Antibody Fv substitutions against the NGG1p interacting factor NIF3

Target, NIF3 from Candidatus Gottesmanbacteria (possibly a single domain): MYKFFVFCPRDEKIVEQIIHTASQAGAGTVGKYTHCAFITEGHGTWYPLPGAEPTIGKVRELSKEEEVRIEMECPKEKMQKVFEAVRKVHPYDKISIDAFSIERFE

Starting Fv: VH: QVQLQQSGPELVKPGASVKISCKASGYTSDFDIINWVKQRPGQGLEWIGRINLLHGKTNYSEKFKGKATLTADKSSSTAYMHLSSLTSVDSAVYFCARLVFDLYLDENYEYWGQGTSVTVSS VL: DILLTQSPAILSVSPGERVSLSCRASQSVGTSLHWYQQRTNGSPRPLIKYADELVSGIPSRFSGSGSGTDFTLNINSVESEDIADYFCQQEPGNASTFGAGTKLELK

In silico complex, binder last:
């Protein structure tokens, strides 16, 4: 099992779309429940260097934007499909997803 | 079941512009994604770009940047492709393809329009 | 851009034959590789999604396999209605491309 995070703008519909597409690709199933996610609201910061093409913000200016961190889990064999599904619908041009291998205790 | 109806054939002069429509009937969702594809006579398929109907983000093939502009009107369930500065190489059939998220069945379905013929002639 | 190379370009077959169509990507696309059928004067028809998932309503004689860079579409026993062009498509990111296609024709 992997646990992973997706960062996106603080927009309820964008969050819903990402959770939905990730779930259809195999994420967020816990027993008999689908679309399982934990959502944390916060803000992100970044400083675009020369040559960057930021979706939000300007080159050589510190950006701060309200964001959501979506936390989900998926089987390891599904992670690549989940990443591609999320990338296809994500409002940013380039994203990365970090995943942690986890052990489940019940 | 979803059906996609594209606008009719276009016969235009070089340098003109056209706007092709793709209207969905039946079930659709706010999450649908629309792709546009070009096919010249006797040739393969070329991906032009896509539009995410939820937030309007577009992605274009590098070849079609500056040529194609994708838009949508959610209220009429209609997507549009604007093609500018037409030349003979733009003569083709243009398809729309809609990935429909069926939230009731928790599945995705891909539907294709019938194609719109564009002919650029002097 | 990711280049998809389909082979053969043209394949002549008799009904009942088993065929395999190849699609090779210039870099890994994971399993984000889809197959389409296009009959003469028709619109593309989805056959296989995500390398090996049969689209609902497609006959079970069609199957797909592969991951990464090498993909195969199989038709277990060709029927006359299978005479068409076949295209692969990749969508691992912000852009998509199609292969040039394989034309399946009768001997």
């Amino acid at each position: 099992m992997y646990k992973f995070f997706v960062f996106c703008p603080r927009d309820e519909k964008i969050v819903e779309q990402i959770i939905h597409t990730a779930s259809q690709a195999g994420a967020g199933t816990v027993g008999k429940y689908t679309h399982c996610a934990f959502i944390t609201e916060g803000h992100g910061t970044w400083y675009p260097l020369p040559g960057a093409e930021p979706t939000i913000g300007k080159v050589r200016e510190l950006s701060k934007e309200e964001e959501v961190r979506i936390e989900m889990e998926c089987p390891k064999e599904k992670m690549q499909k989940v990443f591609e599904a999320v990338r296809k619908v994500h409002p940013y041009d380039k994203i990365s997803i970090d995943a942690f291998s986890i052990e489940r205790f019940e | 079941q979803v059906q996609l109806q594209q606008s009719g054939p276009e016969l235009v002069k070089p340098g003109a512009s056209v706007k092709i429509s793709c209207k969905a009937s039946g079930y659709t969702s706010d999450f649908d994604i629309i792709n546009w594809v070009k096919q010249r006579p006797g040739q393969g398929l070329e991906w032009i770009g896509r539009i995410n109907l939820l937030h309007g983000k577009t992605n274009y093939s590098e070849k079609f940047k500056g040529k194609a502009t994708l838009t949508a009107d959610k209220s009429s369930s209609t997507a549009y492709m604007h093609l500018s500065s037409l030349t003979s190489v733009d003569s083709a059939v243009y398809f729309c393809a809609r990935l429909v998220f069926d939230l009731y069945l928790d599945e995705n379905y891909e539907y294709w329009g019938q194609g719109t013929s564009v002919t650029v002639s002097s | 851009d990711i280049l998809l190379t389909q082979s053969p370009a043209i394949l002549s077959v008799s009904p009942g034959e088993r065929v395999s169509l190849s699609c090779r990507a210039s870099q890994s696309v994971g399993t984000s590789l889809h197959w389409y059928q296009q009959r003469t004067n028709g619109s593309p028809r989805p056959l296989i999604k995500y390398a090996d998932e049969l689209v609902s309503g497609i006959p079970s004689r069609f199957s797909g396999s592969g991951s990464g860079t090498d993909f195969t579409l199989n038709i277990n026993s060709v029927e006359s209605e299978d005479i068409a062009d076949y295209f692969c498509q990749q969508e691992p990111g912000n852009a998509s491309t199609f292969g040039a296609g394989t034309k399946l024709e009768l001997k």

The site comprised a helical stretch from Lys13 to Gln24, another from Gln80 to Val89, and loops at Thr34–His35 and His90–Asp93. The heavy chain faced the first stretch and the later loop, while the light chain lay mostly along the second stretch. Numbering is sequential along each chain, and residues without a chain label belong to the target.

All structures and binding outcomes here were computed, and none was measured. Each mutant was compared with the parent sequence, the best design up to that point.

Mutant 1 changed light-chain asparagine 94, which hydrogen-bonded to the Asp93 backbone, to glycine. This left the predicted hold on the target tighter, and the mutant became the parent sequence. The glycine only grazed Arg87, but heavy-chain Arg50 now packed against Lys88 and light-chain Ser32 hydrogen-bonded to Glu84. Despite lost hydrogen bonding to the target loop, a more flexible CDR-L3 may have let the Fv settle against the helix.

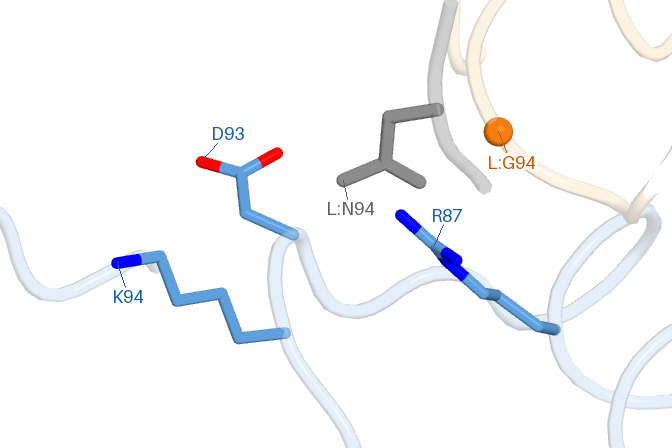
Light-chain asparagine 94 to glycine near Arg87, Asp93 and Lys94, with the old side chain gray, the new one orange and target residues blue. Dashes in these pictures mark polar contacts in a single prediction; the description keeps to bonds found in a majority of the models.

Mutant 2 changed heavy-chain aspartate 106, a hydrogen-bond partner of Gln24, to asparagine. It was predicted to lose affinity and was dropped. The asparagine reached Gln24 only through its own backbone, so the missing side-chain bond may explain the loss in this setting.

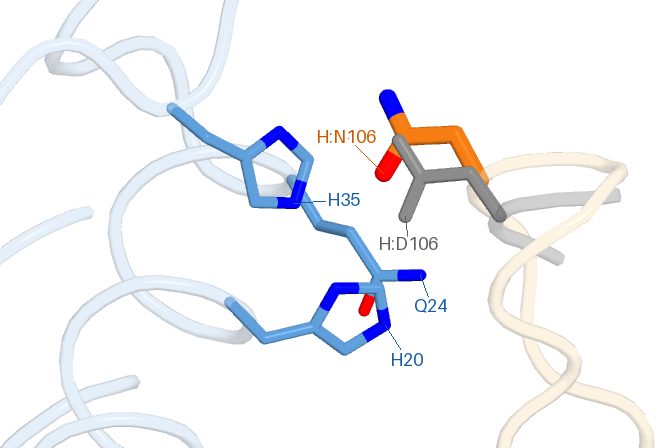
Heavy-chain aspartate 106 to asparagine, with His20, Gln24 and His35.

Mutant 3 changed the same heavy-chain aspartate 106 to tyrosine, light-chain tyrosine 50 to leucine and light-chain glutamate 53 to lysine. The light-chain tyrosine had packed on Lys81, which the glutamate brushed. Predicted binding strength shrank sharply, and the parent sequence stayed. No reliable pose emerged, so repulsion between the new lysine and Lys81 remained a conjecture.

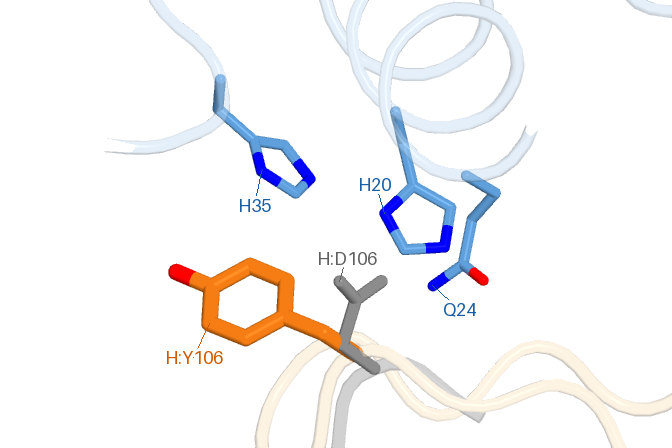
Heavy-chain aspartate 106 to tyrosine, with His20, Gln24 and His35.

Mutant 4 changed heavy-chain aspartate 30 to serine and aspartate 106 to lysine, and light-chain threonine 31 to serine and glycine 93 to proline. The aspartates had formed a salt bridge with Lys13 and a hydrogen bond with Gln24, respectively, while the light-chain pair skimmed the second helix. The modelled hold was far looser, and nothing was kept. The Fv could not be placed with confidence, leaving the cause unresolved.

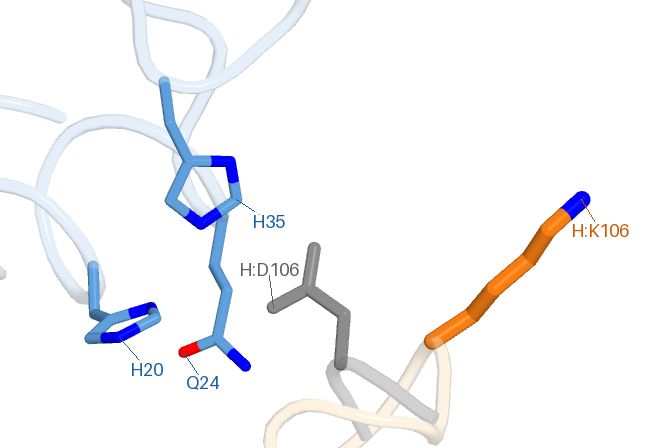
Heavy-chain aspartate 106 to lysine, laid onto the parent's pose, with His20, Gln24 and His35.

Mutant 5 changed heavy-chain phenylalanine 101 to methionine, light-chain serine 32 to isoleucine and light-chain proline 92 to valine. The phenylalanine had packed on His20 and Gln24, the serine had hydrogen-bonded to Glu84, and the proline had rested against it. The mutant was predicted to gain affinity and became the parent sequence. The methionine and valine made only light contact, but the isoleucine packed on Gln80 and Glu84, and the light-chain Gly93 backbone bonded to Glu84. Covering the aliphatic parts of these polar side chains may have outweighed some lost packing on Lys88, though no substitution was tested alone.

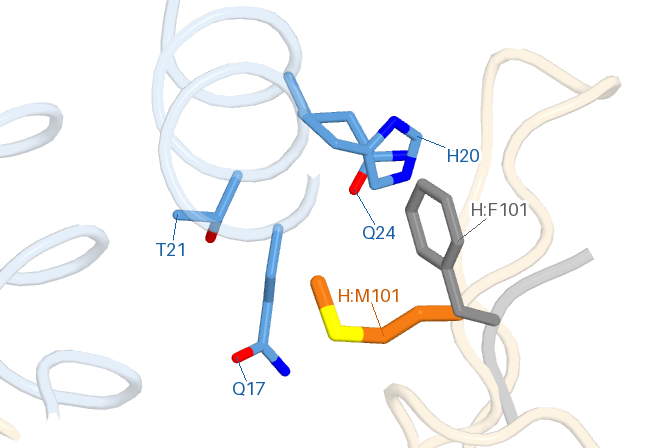
Heavy-chain phenylalanine 101 to methionine, with Gln17, His20, Thr21 and Gln24.

Mutant 6 changed heavy-chain phenylalanine 31 to leucine, isoleucine 34 to valine and aspartate 106 to asparagine, plus light-chain alanine 95 to threonine. The phenylalanine had packed on Lys13, Glu16 and Gln17, the aspartate now only grazed Gln24, and the others had no stable target contact. Computed binding strength grew, and all four were carried forward. The leucine gave up Glu16 but retained a backbone bond to Gln17. The asparagine engaged Gln24 through side chain and backbone, heavy-chain Asn108 moved its hydrogen bond from Gln24 to His20, and heavy-chain Ile33 packed on Val89. Given mutant 2, the asparagine either depended on its surroundings or was carried by its companions.

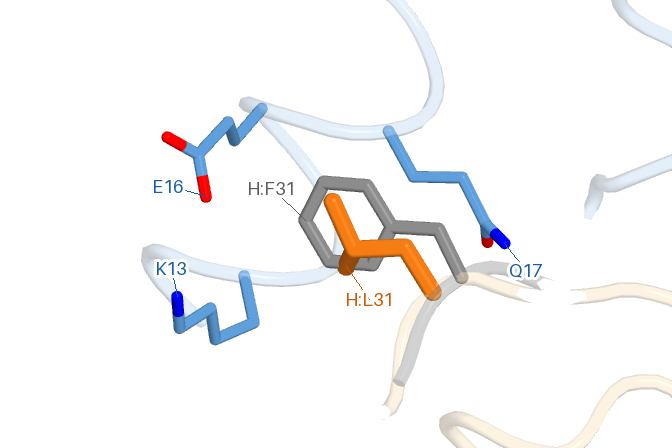
Heavy-chain phenylalanine 31 to leucine, with Lys13, Glu16 and Gln17.

Mutant 7 changed heavy-chain aspartate 102, in marginal contact with His20, to serine. The predicted hold remained about as it was, and the parent sequence was retained. The serine was equally peripheral, suggesting that this side chain contributed little.

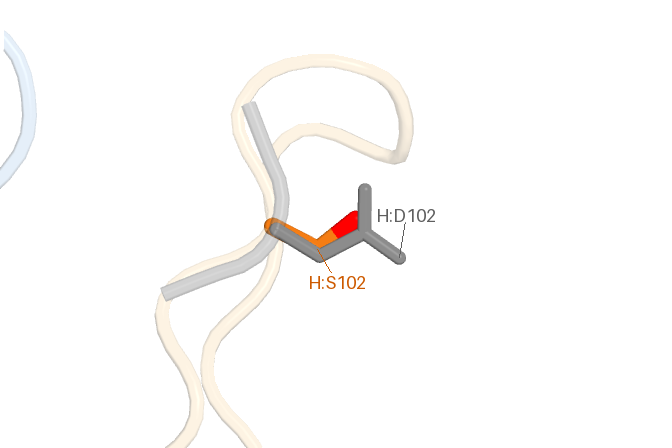
Heavy-chain aspartate 102 to serine, with no target residue near enough to draw.

Mutant 8 changed heavy-chain asparagine 108 to histidine, light-chain isoleucine 32 to tyrosine and light-chain glycine 93 to glutamine. These had contacted His20 and Gln24, Lys81 and Glu84, and Glu84, respectively. The mutant was predicted to lose much affinity and was discarded. The histidine kept the His20 bond and added packing, but the tyrosine missed Lys81, heavy-chain His55 left Ile14, and heavy-chain Asn106 lost its side-chain bond to Gln24. The added bulk may have disturbed the fit elsewhere.

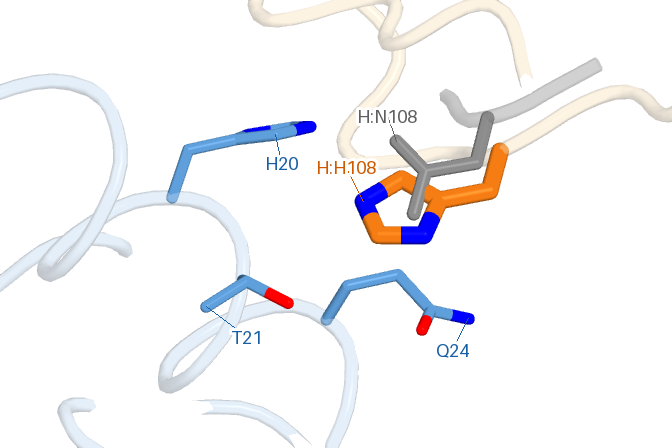
Heavy-chain asparagine 108 to histidine, with His20, Thr21 and Gln24.

Mutant 9 changed heavy-chain asparagine 52 to serine and leucine 54 to phenylalanine, and light-chain tyrosine 50 to proline and glycine 93 to aspartate. The asparagine had bridged Gln17 and the Val89 backbone, the leucine had covered Lys13, Ile14 and Gln17, and the light-chain pair had met Lys81 and Glu84. Modelled binding strength fell steeply, so none was kept. The serine made no lasting contact, and the phenylalanine traded Gln17 for Asp11. The aspartate paired with Arg87 but sat near the like-charged Glu84. Both the broken bridge and that repulsion were plausible costs.

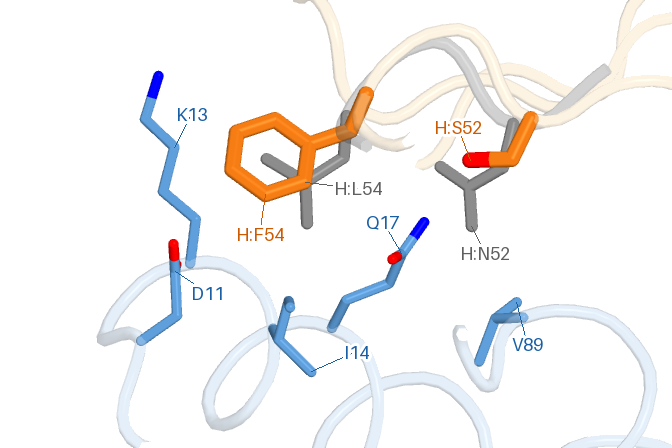
Heavy-chain leucine 54 to phenylalanine and asparagine 52 to serine, with Asp11, Lys13, Ile14, Gln17 and Val89.

Mutant 10 changed heavy-chain lysine 57 to isoleucine and asparagine 106 to threonine, and light-chain isoleucine 32 to glutamine. The lysine had lain along Pro91 and Tyr92 and formed a salt bridge with Asp93, while the others had engaged Gln24 and the Lys81–Glu84 patch. The predicted hold became much looser, and the mutant was rejected. The new isoleucine reached only Pro91, the threonine kept only the backbone bond, and the glutamine missed Lys81. Each position lost something, so the cost may have been shared.

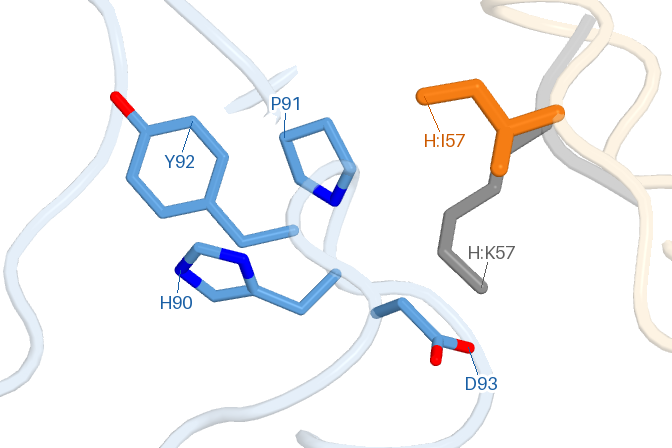
Heavy-chain lysine 57 to isoleucine, with His90, Pro91, Tyr92 and Asp93.

Mutant 11 changed heavy-chain methionine 101 to leucine and asparagine 108 to methionine, and light-chain tyrosine 50 to tryptophan and glutamate 53 to leucine. The heavy-chain pair had contacted Gln17, His20 and Gln24, and the light-chain pair had held Lys81 by packing and a salt bridge. The mutant was expected to lose affinity and was not kept. Packing extended to Thr21, but the salt bridge and the side-chain bond to His20 disappeared. Extra nonpolar contact apparently did not compensate.

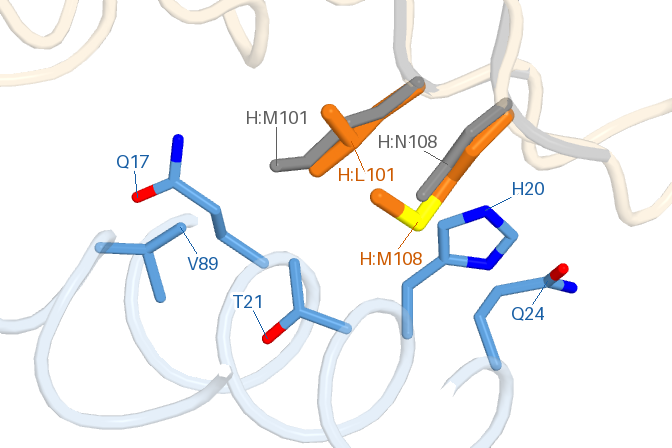
Heavy-chain methionine 101 to leucine and asparagine 108 to methionine, with Gln17, His20, Thr21, Gln24 and Val89.

Mutant 12 changed heavy-chain leucine 54, which packed around Ile14, to glutamate. It also changed light-chain tyrosine 50 to phenylalanine and glutamate 53 to aspartate, both at Lys81. Computed binding strength dropped greatly, and the parent sequence stood. The pose shifted, hydrogen bonds to Gln17 were lost, and the shorter aspartate no longer reached Lys81. The new glutamate left Ile14 and lay near Asp11, probably a poor place for negative charge.

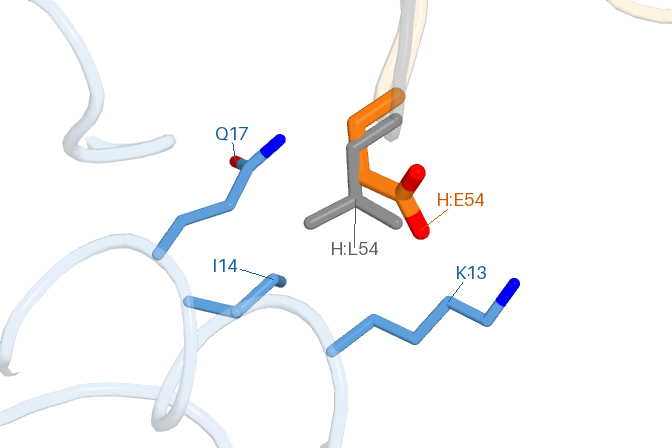
Heavy-chain leucine 54 to glutamate, with Lys13, Ile14 and Gln17.

Mutant 13 changed heavy-chain asparagine 52, the bridge between Gln17 and Val89, to methionine. Light-chain glycine 30, just touching Gln80, went to glutamine, and light-chain tyrosine 50, against Lys81, to aspartate. The modelled hold was looser, and these were dropped. Both light-chain residues gained polar bonds to Lys81, but the methionine merely brushed Lys88 and Val89. As in mutant 9, losing the bridging amide was a likely cost.

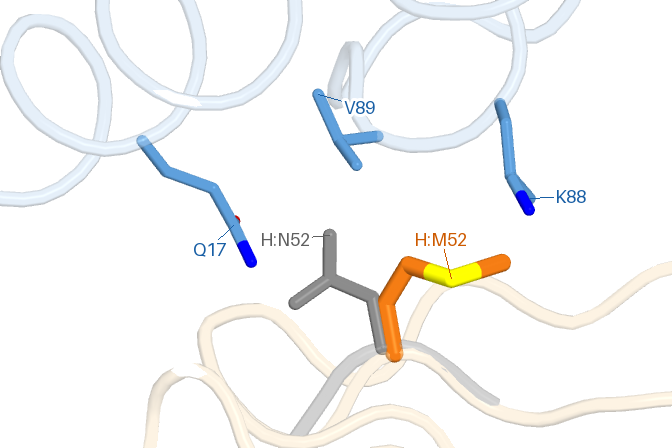
Heavy-chain asparagine 52 to methionine, with Gln17, Lys88 and Val89.

Mutant 14 changed heavy-chain histidine 55 to leucine. The histidine had packed on Ile14 and Pro91 and hydrogen-bonded to the Val89 backbone. The mutant was predicted to lose a great deal of affinity and was discarded. Leucine preserved that packing but could not make the bond, which suggested that hydrophobic contact alone was insufficient here.

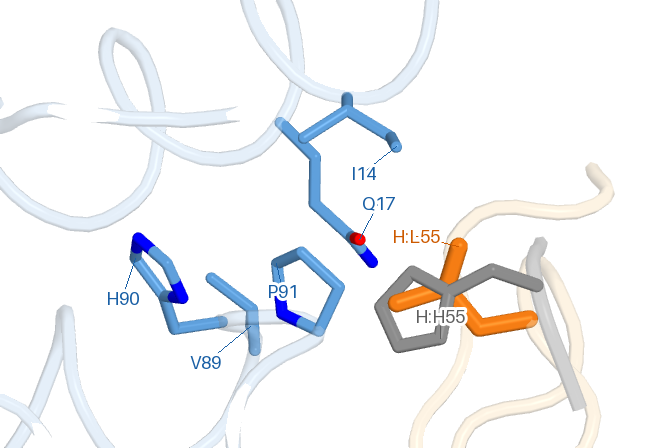
Heavy-chain histidine 55 to leucine, with Ile14, Gln17, Val89, His90 and Pro91.

Mutant 15 changed the same heavy-chain histidine 55 to tyrosine. Predicted binding strength shrank, less than with leucine, and histidine stayed. Tyrosine kept both the packing and the Val89 bond, consistent with the milder loss. Heavy-chain Met101 slipped off Gln17, as it had in mutant 14, so histidine may also have suited the surrounding geometry best.

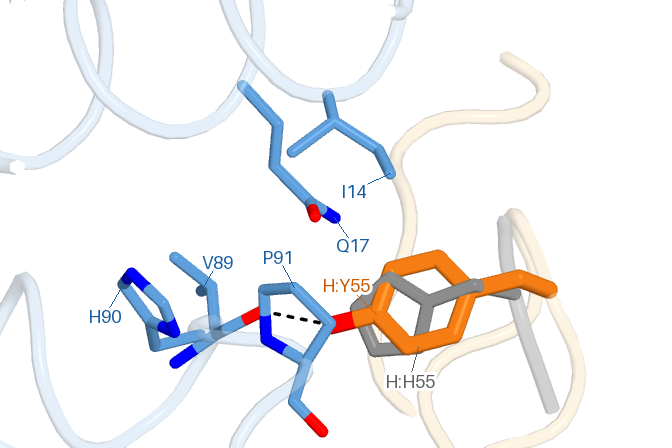
Heavy-chain histidine 55 to tyrosine, with Ile14, Gln17, Val89, His90 and Pro91.

Mutant 16 returned heavy-chain leucine 31 to phenylalanine, heavy-chain asparagine 106 to aspartate and light-chain isoleucine 32 to serine. These had contacted Lys13 and Gln17, Gln24, and Lys81 and Glu84, respectively. The computed hold was looser, so the reversions were rejected. Phenylalanine matched the leucine's contacts, but aspartate lost the side-chain bond to Gln24 and serine only skimmed Glu84, making those two the likelier causes.

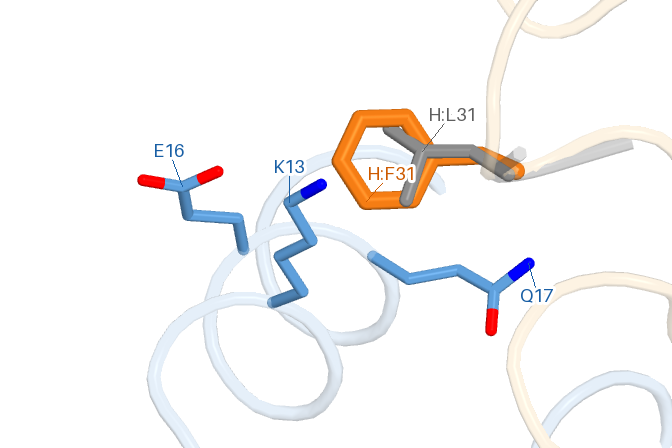
Heavy-chain leucine 31 to phenylalanine, with Lys13, Glu16 and Gln17.

Mutant 17 changed heavy-chain arginine 50 to tyrosine, aspartate 102 to asparagine and leucine 103 to glycine. The arginine had packed on Lys88, the aspartate had grazed His20, and the leucine had covered Glu16 and His20. The mutant was predicted to lose affinity and was not adopted. The tyrosine added a bond to the Lys88 backbone, but the glycine surrendered the leucine's packing and heavy-chain Lys57 lost its Asp93 salt bridge. Either loss could have been responsible.

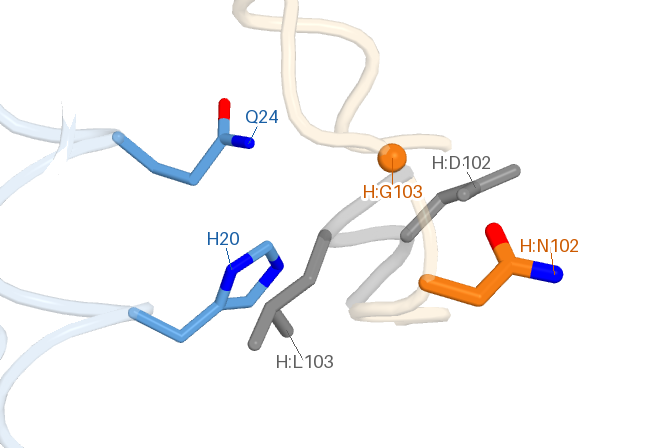
Heavy-chain leucine 103 to glycine and aspartate 102 to asparagine, with the parent laid onto the new pose, near His20 and Gln24.

The best design was mutant 6, which included the substitutions of mutants 1 and 5. Its interface was modelled with confidence, and it was predicted to bind far more strongly than the starting Fv.

Final Fv: VH: QVQLQQSGPELVKPGASVKISCKASGYTSDLDIVNWVKQRPGQGLEWIGRINLLHGKTNYSEKFKGKATLTADKSSSTAYMHLSSLTSVDSAVYFCARLVMDLYLNENYEYWGQGTSVTVSS VL: DILLTQSPAILSVSPGERVSLSCRASQSVGTILHWYQQRTNGSPRPLIKYADELVSGIPSRFSGSGSGTDFTLNINSVESEDIADYFCQQEVGGTSTFGAGTKLELK

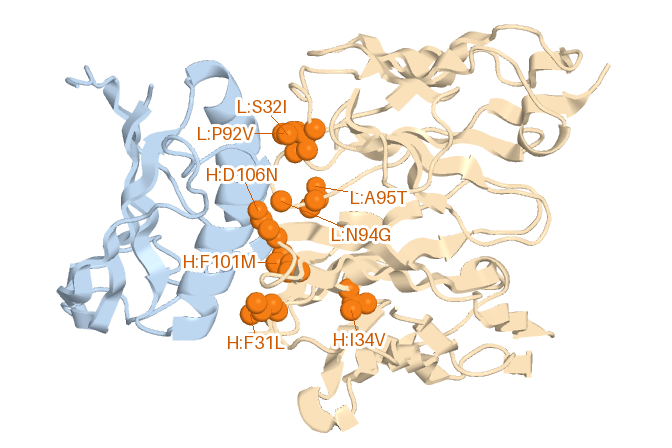
The final complex, with the target pale blue, the Fv pale orange and side chains differing from the start shown as orange spheres.

The predictions favored a CDR-H2 that combined packing with polar bonds to the Val89 backbone. Heavy-chain His55 had the clearest support, from single substitutions. Evidence from combined substitutions pointed to a bridging amide at heavy-chain 52, leucine at heavy-chain 54 against Ile14, and a long cation at heavy-chain 57 reaching Asp93. Along the first helix, the favored design placed nonpolar side chains at heavy-chain 31, 101 and 103, and asparagines at heavy-chain 106 and 108 for Gln24 and His20. Along the second, it used a branched hydrophobe at light-chain 32, tyrosine at light-chain 50 against Lys81, glutamates at light-chain 53 and 91 for Lys81 and Lys88, and glycines at light-chain 93 and 94. The predictions argued against acids near Asp11 or Glu84, added bulk at light-chain 93, and trading hydrogen bonds or salt bridges for hydrophobic contact alone.